# Reshaping a nanobody against tetracenomycin F2 cyclase

Our target was tetracenomycin F2 cyclase, or possibly one domain of it: MAHRTLIVARMEPGMAGPIAKIFEESDSSELPHLVGVSRRTLFTFHDLYFHLVEADEDITPNLYQARSHPLYDDINTRLAECVSPYDPNWKEPKDAMANPFYVWTKDGGRLL

Our starting binder was a nanobody of 112 residues: EVQLVESGGGLVQAGGSLRLSCVASGITIKNDKLAWYRQPPGNERDWVATIIRERLFYADSVKGRFTVSRDNAKNTLYLQMNSLEPEDTATYYCWDLTTKIWGQGTLVTVSS

Predicted starting complex, target first:
């Protein structure tokens, strides 16, 4: 069963190009393997940034472990110039993660 | 009045070079996030390059051939275009992402 993590932040219109380049470089490194990412999709809507991560398992434990890794620090620093917290009280990665409250599948029916 | 005015466009043979200028008036662009876009005839605007402080980002189609820079003393953004190809034919626009102001464009035509 695929796990999905949706990260929400703010971005200025026009930052999509730079953000895509930053992720292209990072995704060519070992970092996505360390976190366990199977698929990354980035969306923008007005001043909002949506980052959908799909994986075989919940990425949260691996993401928190990766926070001490130089590759994580590098991409986090580069992205800070392009996106900003949606919630000004943001303190850690979990604070930007959307809470799922309904999941339905054609073959399994309602799962959440 | 706040304006961005592009100049330096024109007709050039393939393999040639041009330098575009984008002069700001009514605002200071020193710390702004700035970009170049281009609109080929009959097409949508395409991202070309972005400068954020000292960081430079380029679309794949122009990487290695175009260079963006900023002269804070002249309040001017530049795009140096080398090894021009017919596919580079477009109206080029500068955009201040911080203030959300577009220039009016300068036409570049690259002939075979």
């Amino acid at each position: 069963m695929a796990h999905r993590t949706l990260i929400v932040a703010r971005m200025e219109p026009g930052m999509a190009g730079p953000i895509a380049k930053i992720f292209e470089e990072s995704d060519s490194s070992e970092l996505p393997h360390l976190v366990g990412v199977s698929r990354r999709t980035l969306f923008t809507f007005h001043d909002l940034y949506f980052h959908l991560v799909e994986a075989d398992e919940d990425i949260t434990p691996n993401l928190y472990q990766a926070r001490s890794h130089p590759l994580y620090d590098d991409i986090n620093t580069r992205l800070a110039e392009c996106v900003s917290p949606y919630d000004p009280n943001w303190k850690e990665p979990k604070d930007a993660m959307a809470n799922p409250f309904y999941v339905w599948t054609k073959d399994g029916g309602r799962l959440l | 009045e706040v304006q961005l005015v592009e100049s330096g466009g024109g007709l050039v043979q393939a393999g040639g070079s041009l330098r575009l200028s984008c002069v700001a008036s009514g605002i200071t662009i020193k710390n702004d996030k700035l970009a170049w876009y281009r609109q080929p005839p009959g097409n949508e605007r395409d991202w070309v390059a972005t400068i954020i402080r000292e960081r430079l980002f380029y679309a794949d189609s122009v990487k290695g051939r175009f260079t963006v820079s900023r002269d804070n003393a002249k309040n001017t953004l530049y795009l140096q275009m080398n090894s021009l190809e017919p596919e580079d034919t477009a109206t080029y626009y500068c955009w201040d992402l911080t203030t959300k102001i577009w220039g009016q464009g300068t036409l570049v035509t690259v002939s075979s």

The site we will be looking at comprised a loop of the target, Glu12 to Gly14, and two helical stretches. One contributed Met15, Gly17, Pro18, Lys21, Ile22 and Glu24, and the other Thr77, Arg78, Glu81 and Cys82. Numbering is sequential along each chain and follows no antibody scheme.

Every structure and effect you will meet came from computer prediction, and none was measured. Each variant carried one replacement in the binder and was compared with the template, meaning the best design up to that point. The first template was the starting nanobody, which could not be placed on the target with any confidence.

## 1. Leucine in place of Lys33

We begin in CDR1, the binder's first recognition loop, with leucine in place of Lys33. Since the template had no reliable placement, the lysine had no known partners. The predicted effect was negative. The variant's position was just as uncertain, so no contact could explain the result.

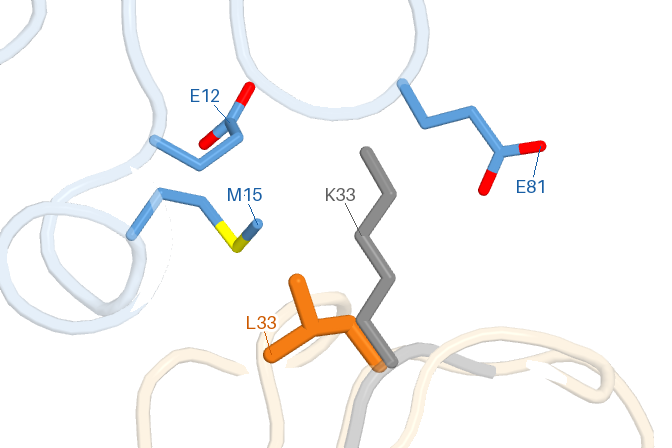
Leucine in place of binder Lys33, with the old side chain in gray, the new one in orange, and target Glu12, Met15 and Glu81 in blue. Throughout, dashed lines are the polar contacts of just the one model drawn; the text goes by what most predictions agree on, which may be fewer bonds.

## 2. Valine in place of Phe57

In CDR2, valine in place of Phe57 exchanged an aromatic ring, its contacts still unknown, for a small branched group. The modelled interaction got weaker. Again no dependable complex emerged, and we can only guess that the lost surface mattered.

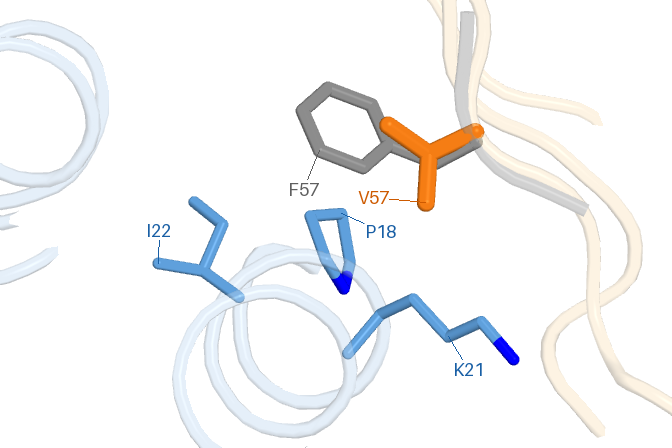
Valine in place of binder Phe57, shown with target Pro18, Lys21 and Ile22.

## 3. Tryptophan in place of Phe57

Tryptophan in place of Phe57 enlarged that same ring, which still had no assigned partners. Here the predicted effect was negative, and the binder remained unplaced. With both a smaller and a larger residue losing ground, size alone seemed a poor guide.

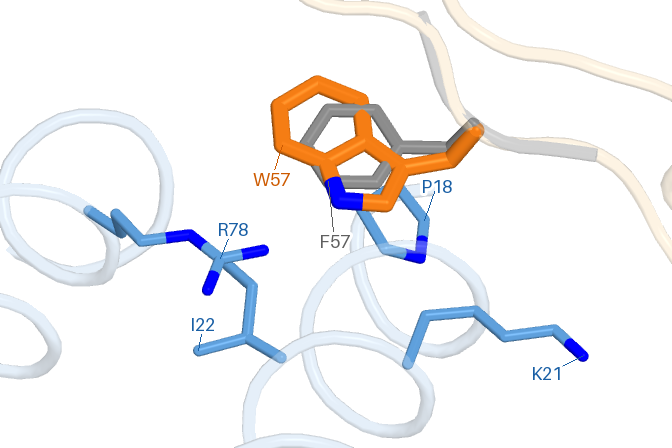
Tryptophan in place of binder Phe57, alongside target Pro18, Lys21, Ile22 and Arg78.

## 4. Tyrosine in place of Arg55

Also in CDR2 came tyrosine in place of Arg55, another residue without established contacts. The modelled interaction got stronger, and this variant became the template.

Now we had a credible complex, in which Tyr55 rested against the target's Arg78 and Glu81. A flat ring can lie along the carbon stems of such charged side chains. The replacement may also have removed a repulsion between the old arginine and the target's Arg78.

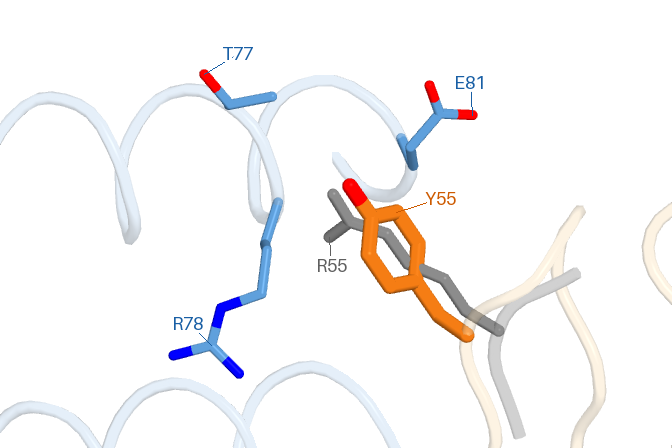
Tyrosine in place of binder Arg55, with target Thr77, Arg78 and Glu81.

## 5. Leucine in place of Phe57

In the new template, the binder's Phe57 lay against the target's Pro18 and Ile22. With leucine in place of Phe57, the modelled interaction got much weaker, and the binder lost its defined position. Leucine is hydrophobic too, so this patch probably needed the shape of a ring as well as a nonpolar surface.

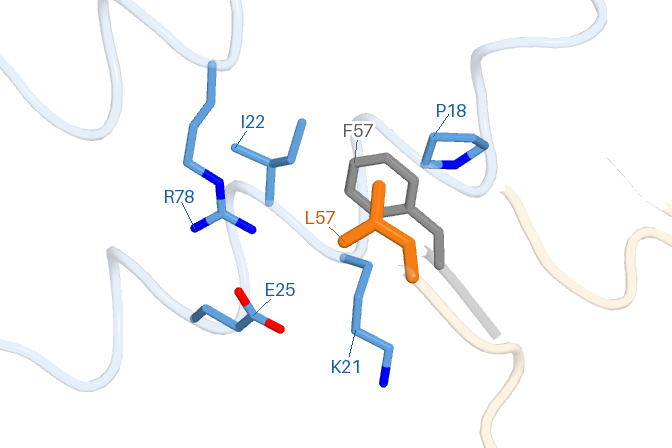
Leucine in place of binder Phe57, near target Pro18, Lys21, Ile22, Glu25 and Arg78.

## 6. Tryptophan in place of Ile52

Next consider tryptophan in place of Ile52, a CDR2 residue that touched the target's Met15 and Glu81. The predicted effect was strongly negative, leaving no trustworthy arrangement of the two proteins. Isoleucine reached both helical stretches, and a rigid double ring was probably too bulky for that space.

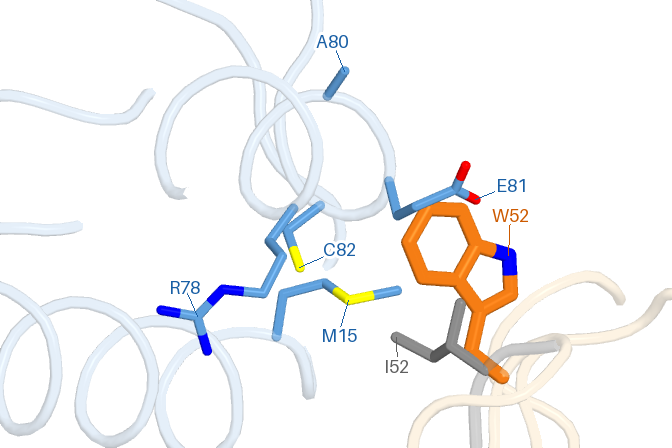
Tryptophan in place of binder Ile52, overlaid on the template's pose, with target Met15, Arg78, Ala80, Glu81 and Cys82.

## 7. Phenylalanine in place of Lys33

Back in CDR1, the binder's Lys33 now leaned on the target's Met15. Phenylalanine in place of Lys33 made the modelled interaction far weaker, and the placement became uncertain. Rings often pair well with methionine, but lysine offered a slender, flexible stem and a charged tip. Either could have been missed.

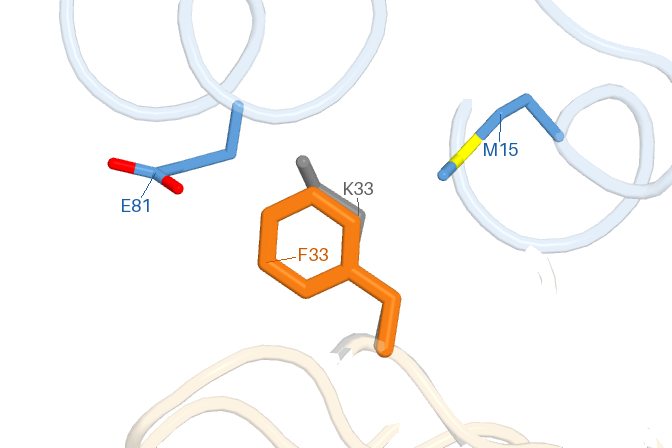
Phenylalanine in place of binder Lys33, superimposed on the template's pose, with target Met15 and Glu81.

## 8. Leucine in place of Tyr58

The binder's Tyr58, in CDR2, only grazed the target's Lys21. For leucine in place of Tyr58, the predicted effect was negative. Leucine made the same marginal contact, so the interface offered no clear explanation.

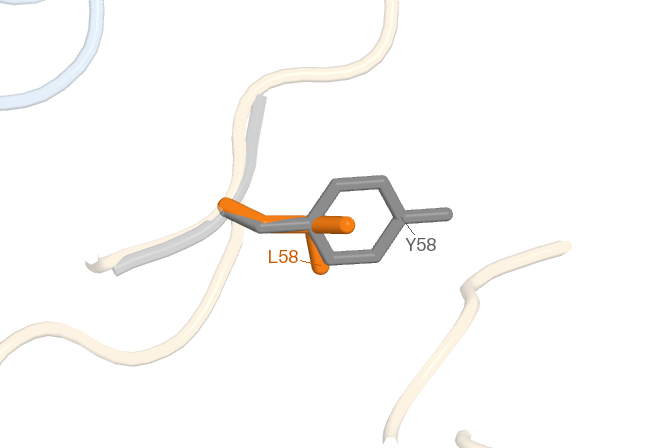
Leucine in place of binder Tyr58, with no target residue near enough to be drawn.

## 9. Leucine in place of Lys33, on the Tyr55 template

Leucine in place of Lys33 came up again, this time with the lysine lying against the target's Met15. The modelled interaction got much weaker, and the complex could no longer be reliably defined. Since leucine and phenylalanine had both fared badly, a hydrophobic partner for the methionine was apparently not enough.

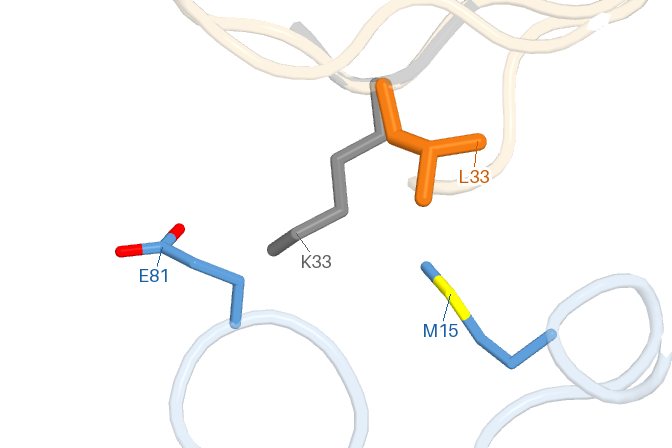
Leucine in place of binder Lys33, laid onto the template's pose, beside target Met15 and Glu81.

## 10. Aspartate in place of Arg53

Aspartate in place of Arg53 reversed a charge in CDR2, where the arginine both pressed against the target's Glu81 and formed a salt bridge with it. The predicted effect was large and negative. No convincing placement survived, plausibly because the salt bridge was gone and one acid now faced another.

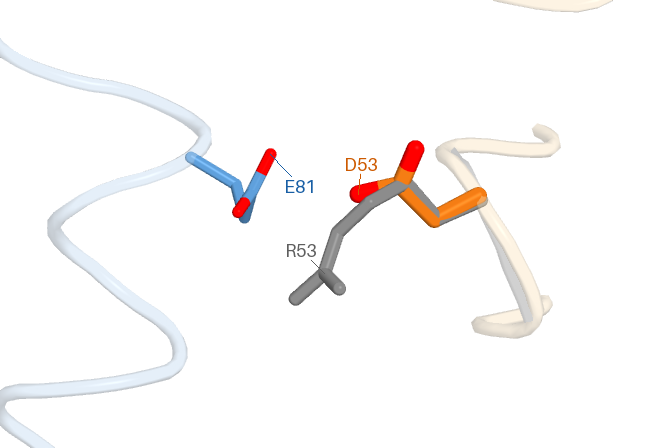
Aspartate in place of binder Arg53, overlaid on the template's pose, with target Glu81.

## 11. Glutamate in place of Phe57

What about glutamate in place of Phe57, the binder's ring against the target's Pro18 and Ile22? The modelled interaction got far weaker, and the binder's position became unclear. The target's Lys21 was nearby, but any attraction to it probably could not pay for losing the ring and putting a charge against nonpolar residues.

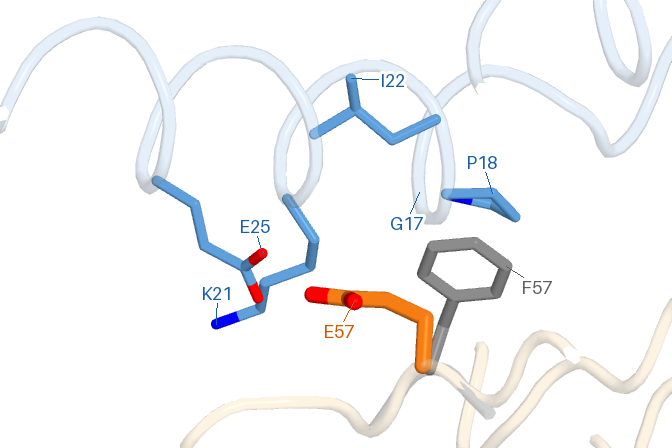
Glutamate in place of binder Phe57, set on the template's pose, with target Gly17, Pro18, Lys21, Ile22 and Glu25.

## 12. Proline in place of Tyr55

Proline in place of Tyr55 altered the binder residue that met the target's Arg78 and Glu81. A strongly negative effect was predicted, with no secure placement. Proline lacks the reach of tyrosine and restricts the backbone, so it may have both removed the contact and distorted CDR2.

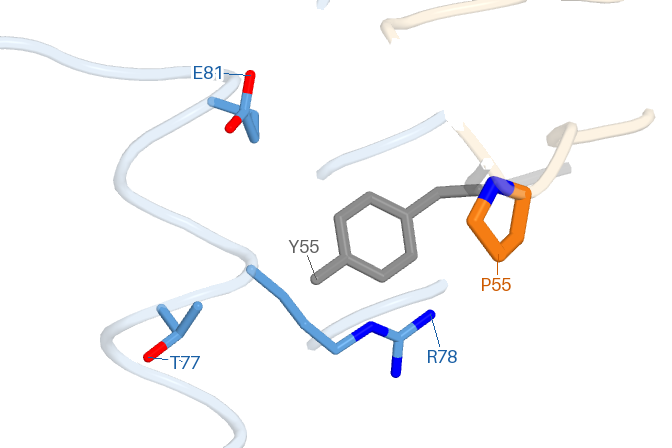
Proline in place of binder Tyr55, shown with target Thr77, Arg78 and Glu81.

## 13. Aspartate in place of Tyr58

Aspartate in place of Tyr58 put an acid where the binder had just brushed the target's Lys21. The predicted effect was positive, and the template now carried both Tyr55 and Asp58.

Residue 58 made a hydrogen bond to that lysine through its own backbone. No salt bridge appeared between the pair, so the side chain may have helped indirectly, by adjusting the local backbone or attracting the lysine from a distance.

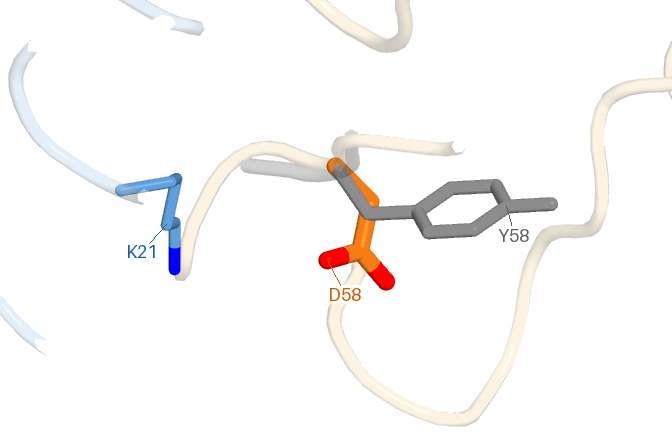
Aspartate in place of binder Tyr58, with target Lys21.

## 14. Glycine in place of Asp58

Glycine in place of Asp58 removed the side chain from the binder residue whose backbone bonded to the target's Lys21. The modelled interaction got much weaker. The hydrogen bond gave way to a faint contact, although glycine has the same backbone groups. As tyrosine and leucine had also lacked this bond, aspartate seemed to be what brought the partners into position.

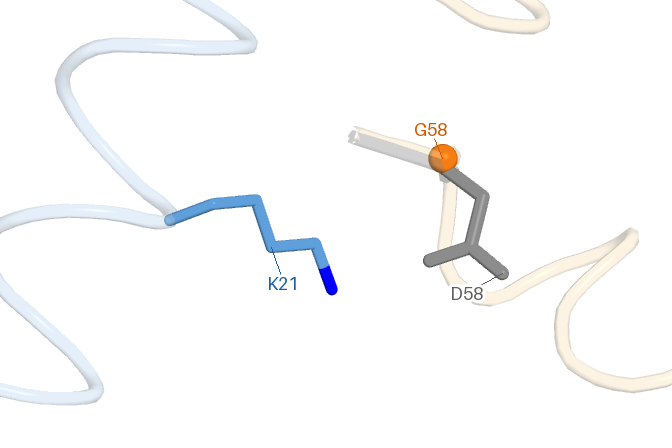
Glycine in place of binder Asp58, beside target Lys21.

## 15. Tyrosine in place of Arg53

With tyrosine in place of Arg53, a neutral ring took over from the binder residue that touched the target's Glu81 and paired with its charge. The predicted effect was sharply negative, and confidence in the placement vanished. No repulsion had been introduced this time, which suggests that the arginine and its salt bridge mattered in their own right.

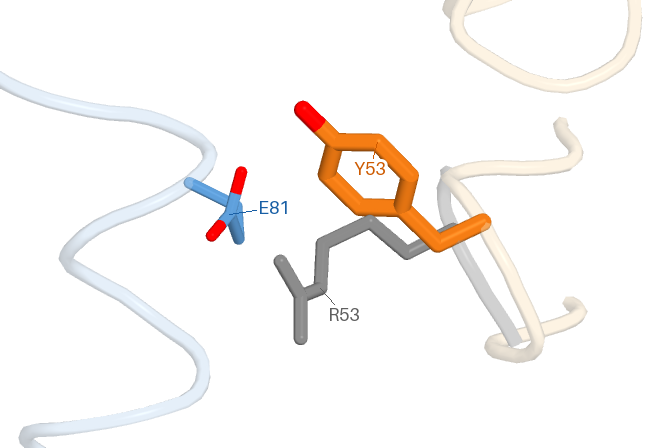
Tyrosine in place of binder Arg53, shown with target Glu81.

## 16. Threonine in place of Leu97

Over in CDR3, the binder's Leu97 covered the target's Gly14 and Met15. Threonine in place of Leu97 made the modelled interaction weaker.

Threonine still reached Met15 but no longer Gly14, and the binder's Trp95 also lost its contacts with the target's Pro13 and Gly14. The longer, nonpolar leucine had probably helped seat this whole part of CDR3. Notice how one replacement cost a neighbor its contacts too.

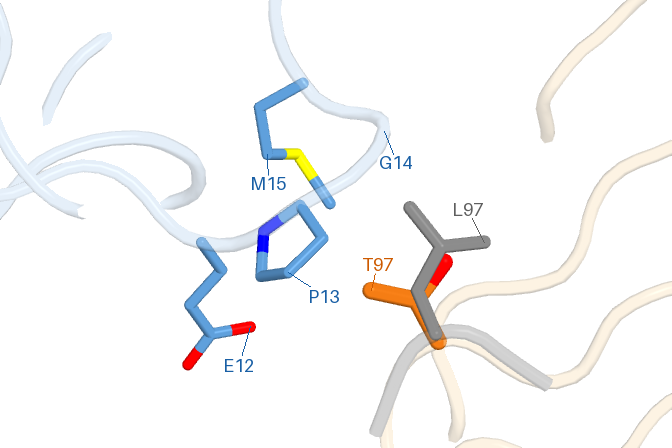
Threonine in place of binder Leu97, with target Glu12, Pro13, Gly14 and Met15.

## 17. Tyrosine in place of Lys33

In this template, the binder's Lys33 touched the target's Met15 and also donated a hydrogen bond to the backbone of its Glu81. For tyrosine in place of Lys33, the predicted effect was strongly negative, and the complex was no longer well defined. Tyrosine can donate a hydrogen bond, but like leucine and phenylalanine, it presumably could not match lysine's flexible reach and positive tip.

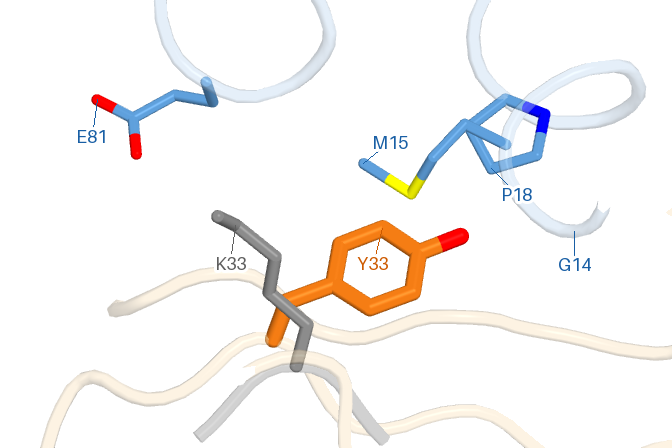
Tyrosine in place of binder Lys33, near target Gly14, Met15, Pro18 and Glu81.

## 18. Tyrosine in place of Phe57

Tyrosine in place of Phe57 added a hydroxyl to a binder ring that by now contacted the target's Pro18, Lys21 and Ile22. The modelled interaction got much stronger, and the replacement was kept.

Tyr57 touched the same three residues, with no new hydrogen bond identified, so the contacts did not explain the size of the gain. Perhaps it preserved the fit of a six-membered ring, which valine, leucine, glutamate and tryptophan could not, while its polar edge better suited the surroundings.

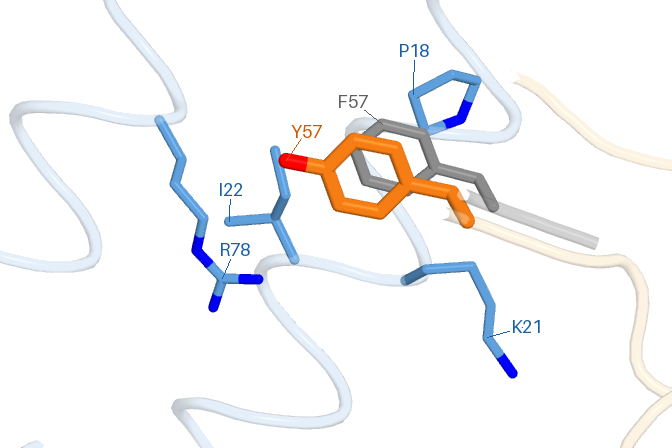
Tyrosine in place of binder Phe57, with target Pro18, Lys21, Ile22 and Arg78.

## The resulting design

That variant was the best overall: EVQLVESGGGLVQAGGSLRLSCVASGITIKNDKLAWYRQPPGNERDWVATIIREYLYDADSVKGRFTVSRDNAKNTLYLQMNSLEPEDTATYYCWDLTTKIWGQGTLVTVSS

It carried three replacements, all in CDR2: tyrosine in place of Arg55, tyrosine in place of Phe57, and aspartate in place of Tyr58. Its modelled interaction was far stronger than that of the starting nanobody, and its interface was predicted with confidence.

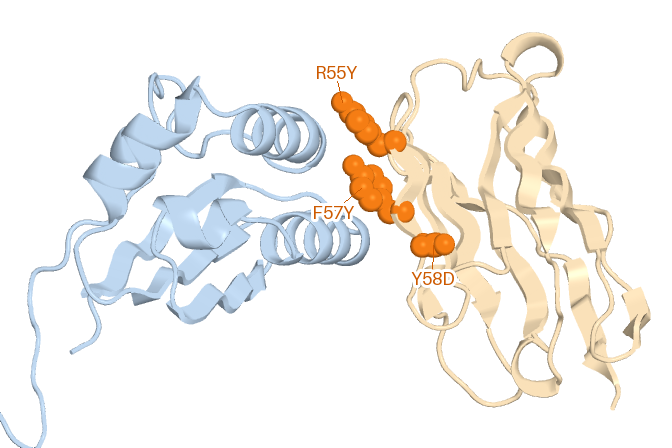
The whole final complex, with the target in pale blue, the binder in pale orange, and side chains that differ from the start as orange spheres.

## What this target wants from a binder

So what did the predictions favor? First came a ring against each helical stretch: binder Tyr57 on the target's Pro18, Lys21 and Ile22, and binder Tyr55 on its Arg78. Next to the first ring, aspartate was the preferred residue at binder position 58.

Around the target's Met15 and Glu81, they favored a compact hydrophobic residue and two long, positive ones. The binder's Ile52 and Lys33 each touched both, Lys33 also bonding to the glutamate's backbone, while Arg53 supplied the salt bridge. In CDR3, they favored the nonpolar Leu97, which together with Trp95 covered the target from Pro13 to Met15.

Other contacts were never tested by replacement. The binder's Trp47 met the target's Gly17, Pro18 and Lys21, and its Thr50 also touched Pro18. Binder Lys100 and Asp60 formed salt bridges with target Glu12 and Lys21, respectively. Like charges remained close in two places, binder Asp60 near target Glu24 and binder Lys63 near target Lys21.

Finally, the predictions argued against losing the binder's positive side chains at 33 and 53, against tryptophan at 52, proline at 55, glycine or leucine at 58 and threonine at 97, and against abandoning the six-membered ring at 57.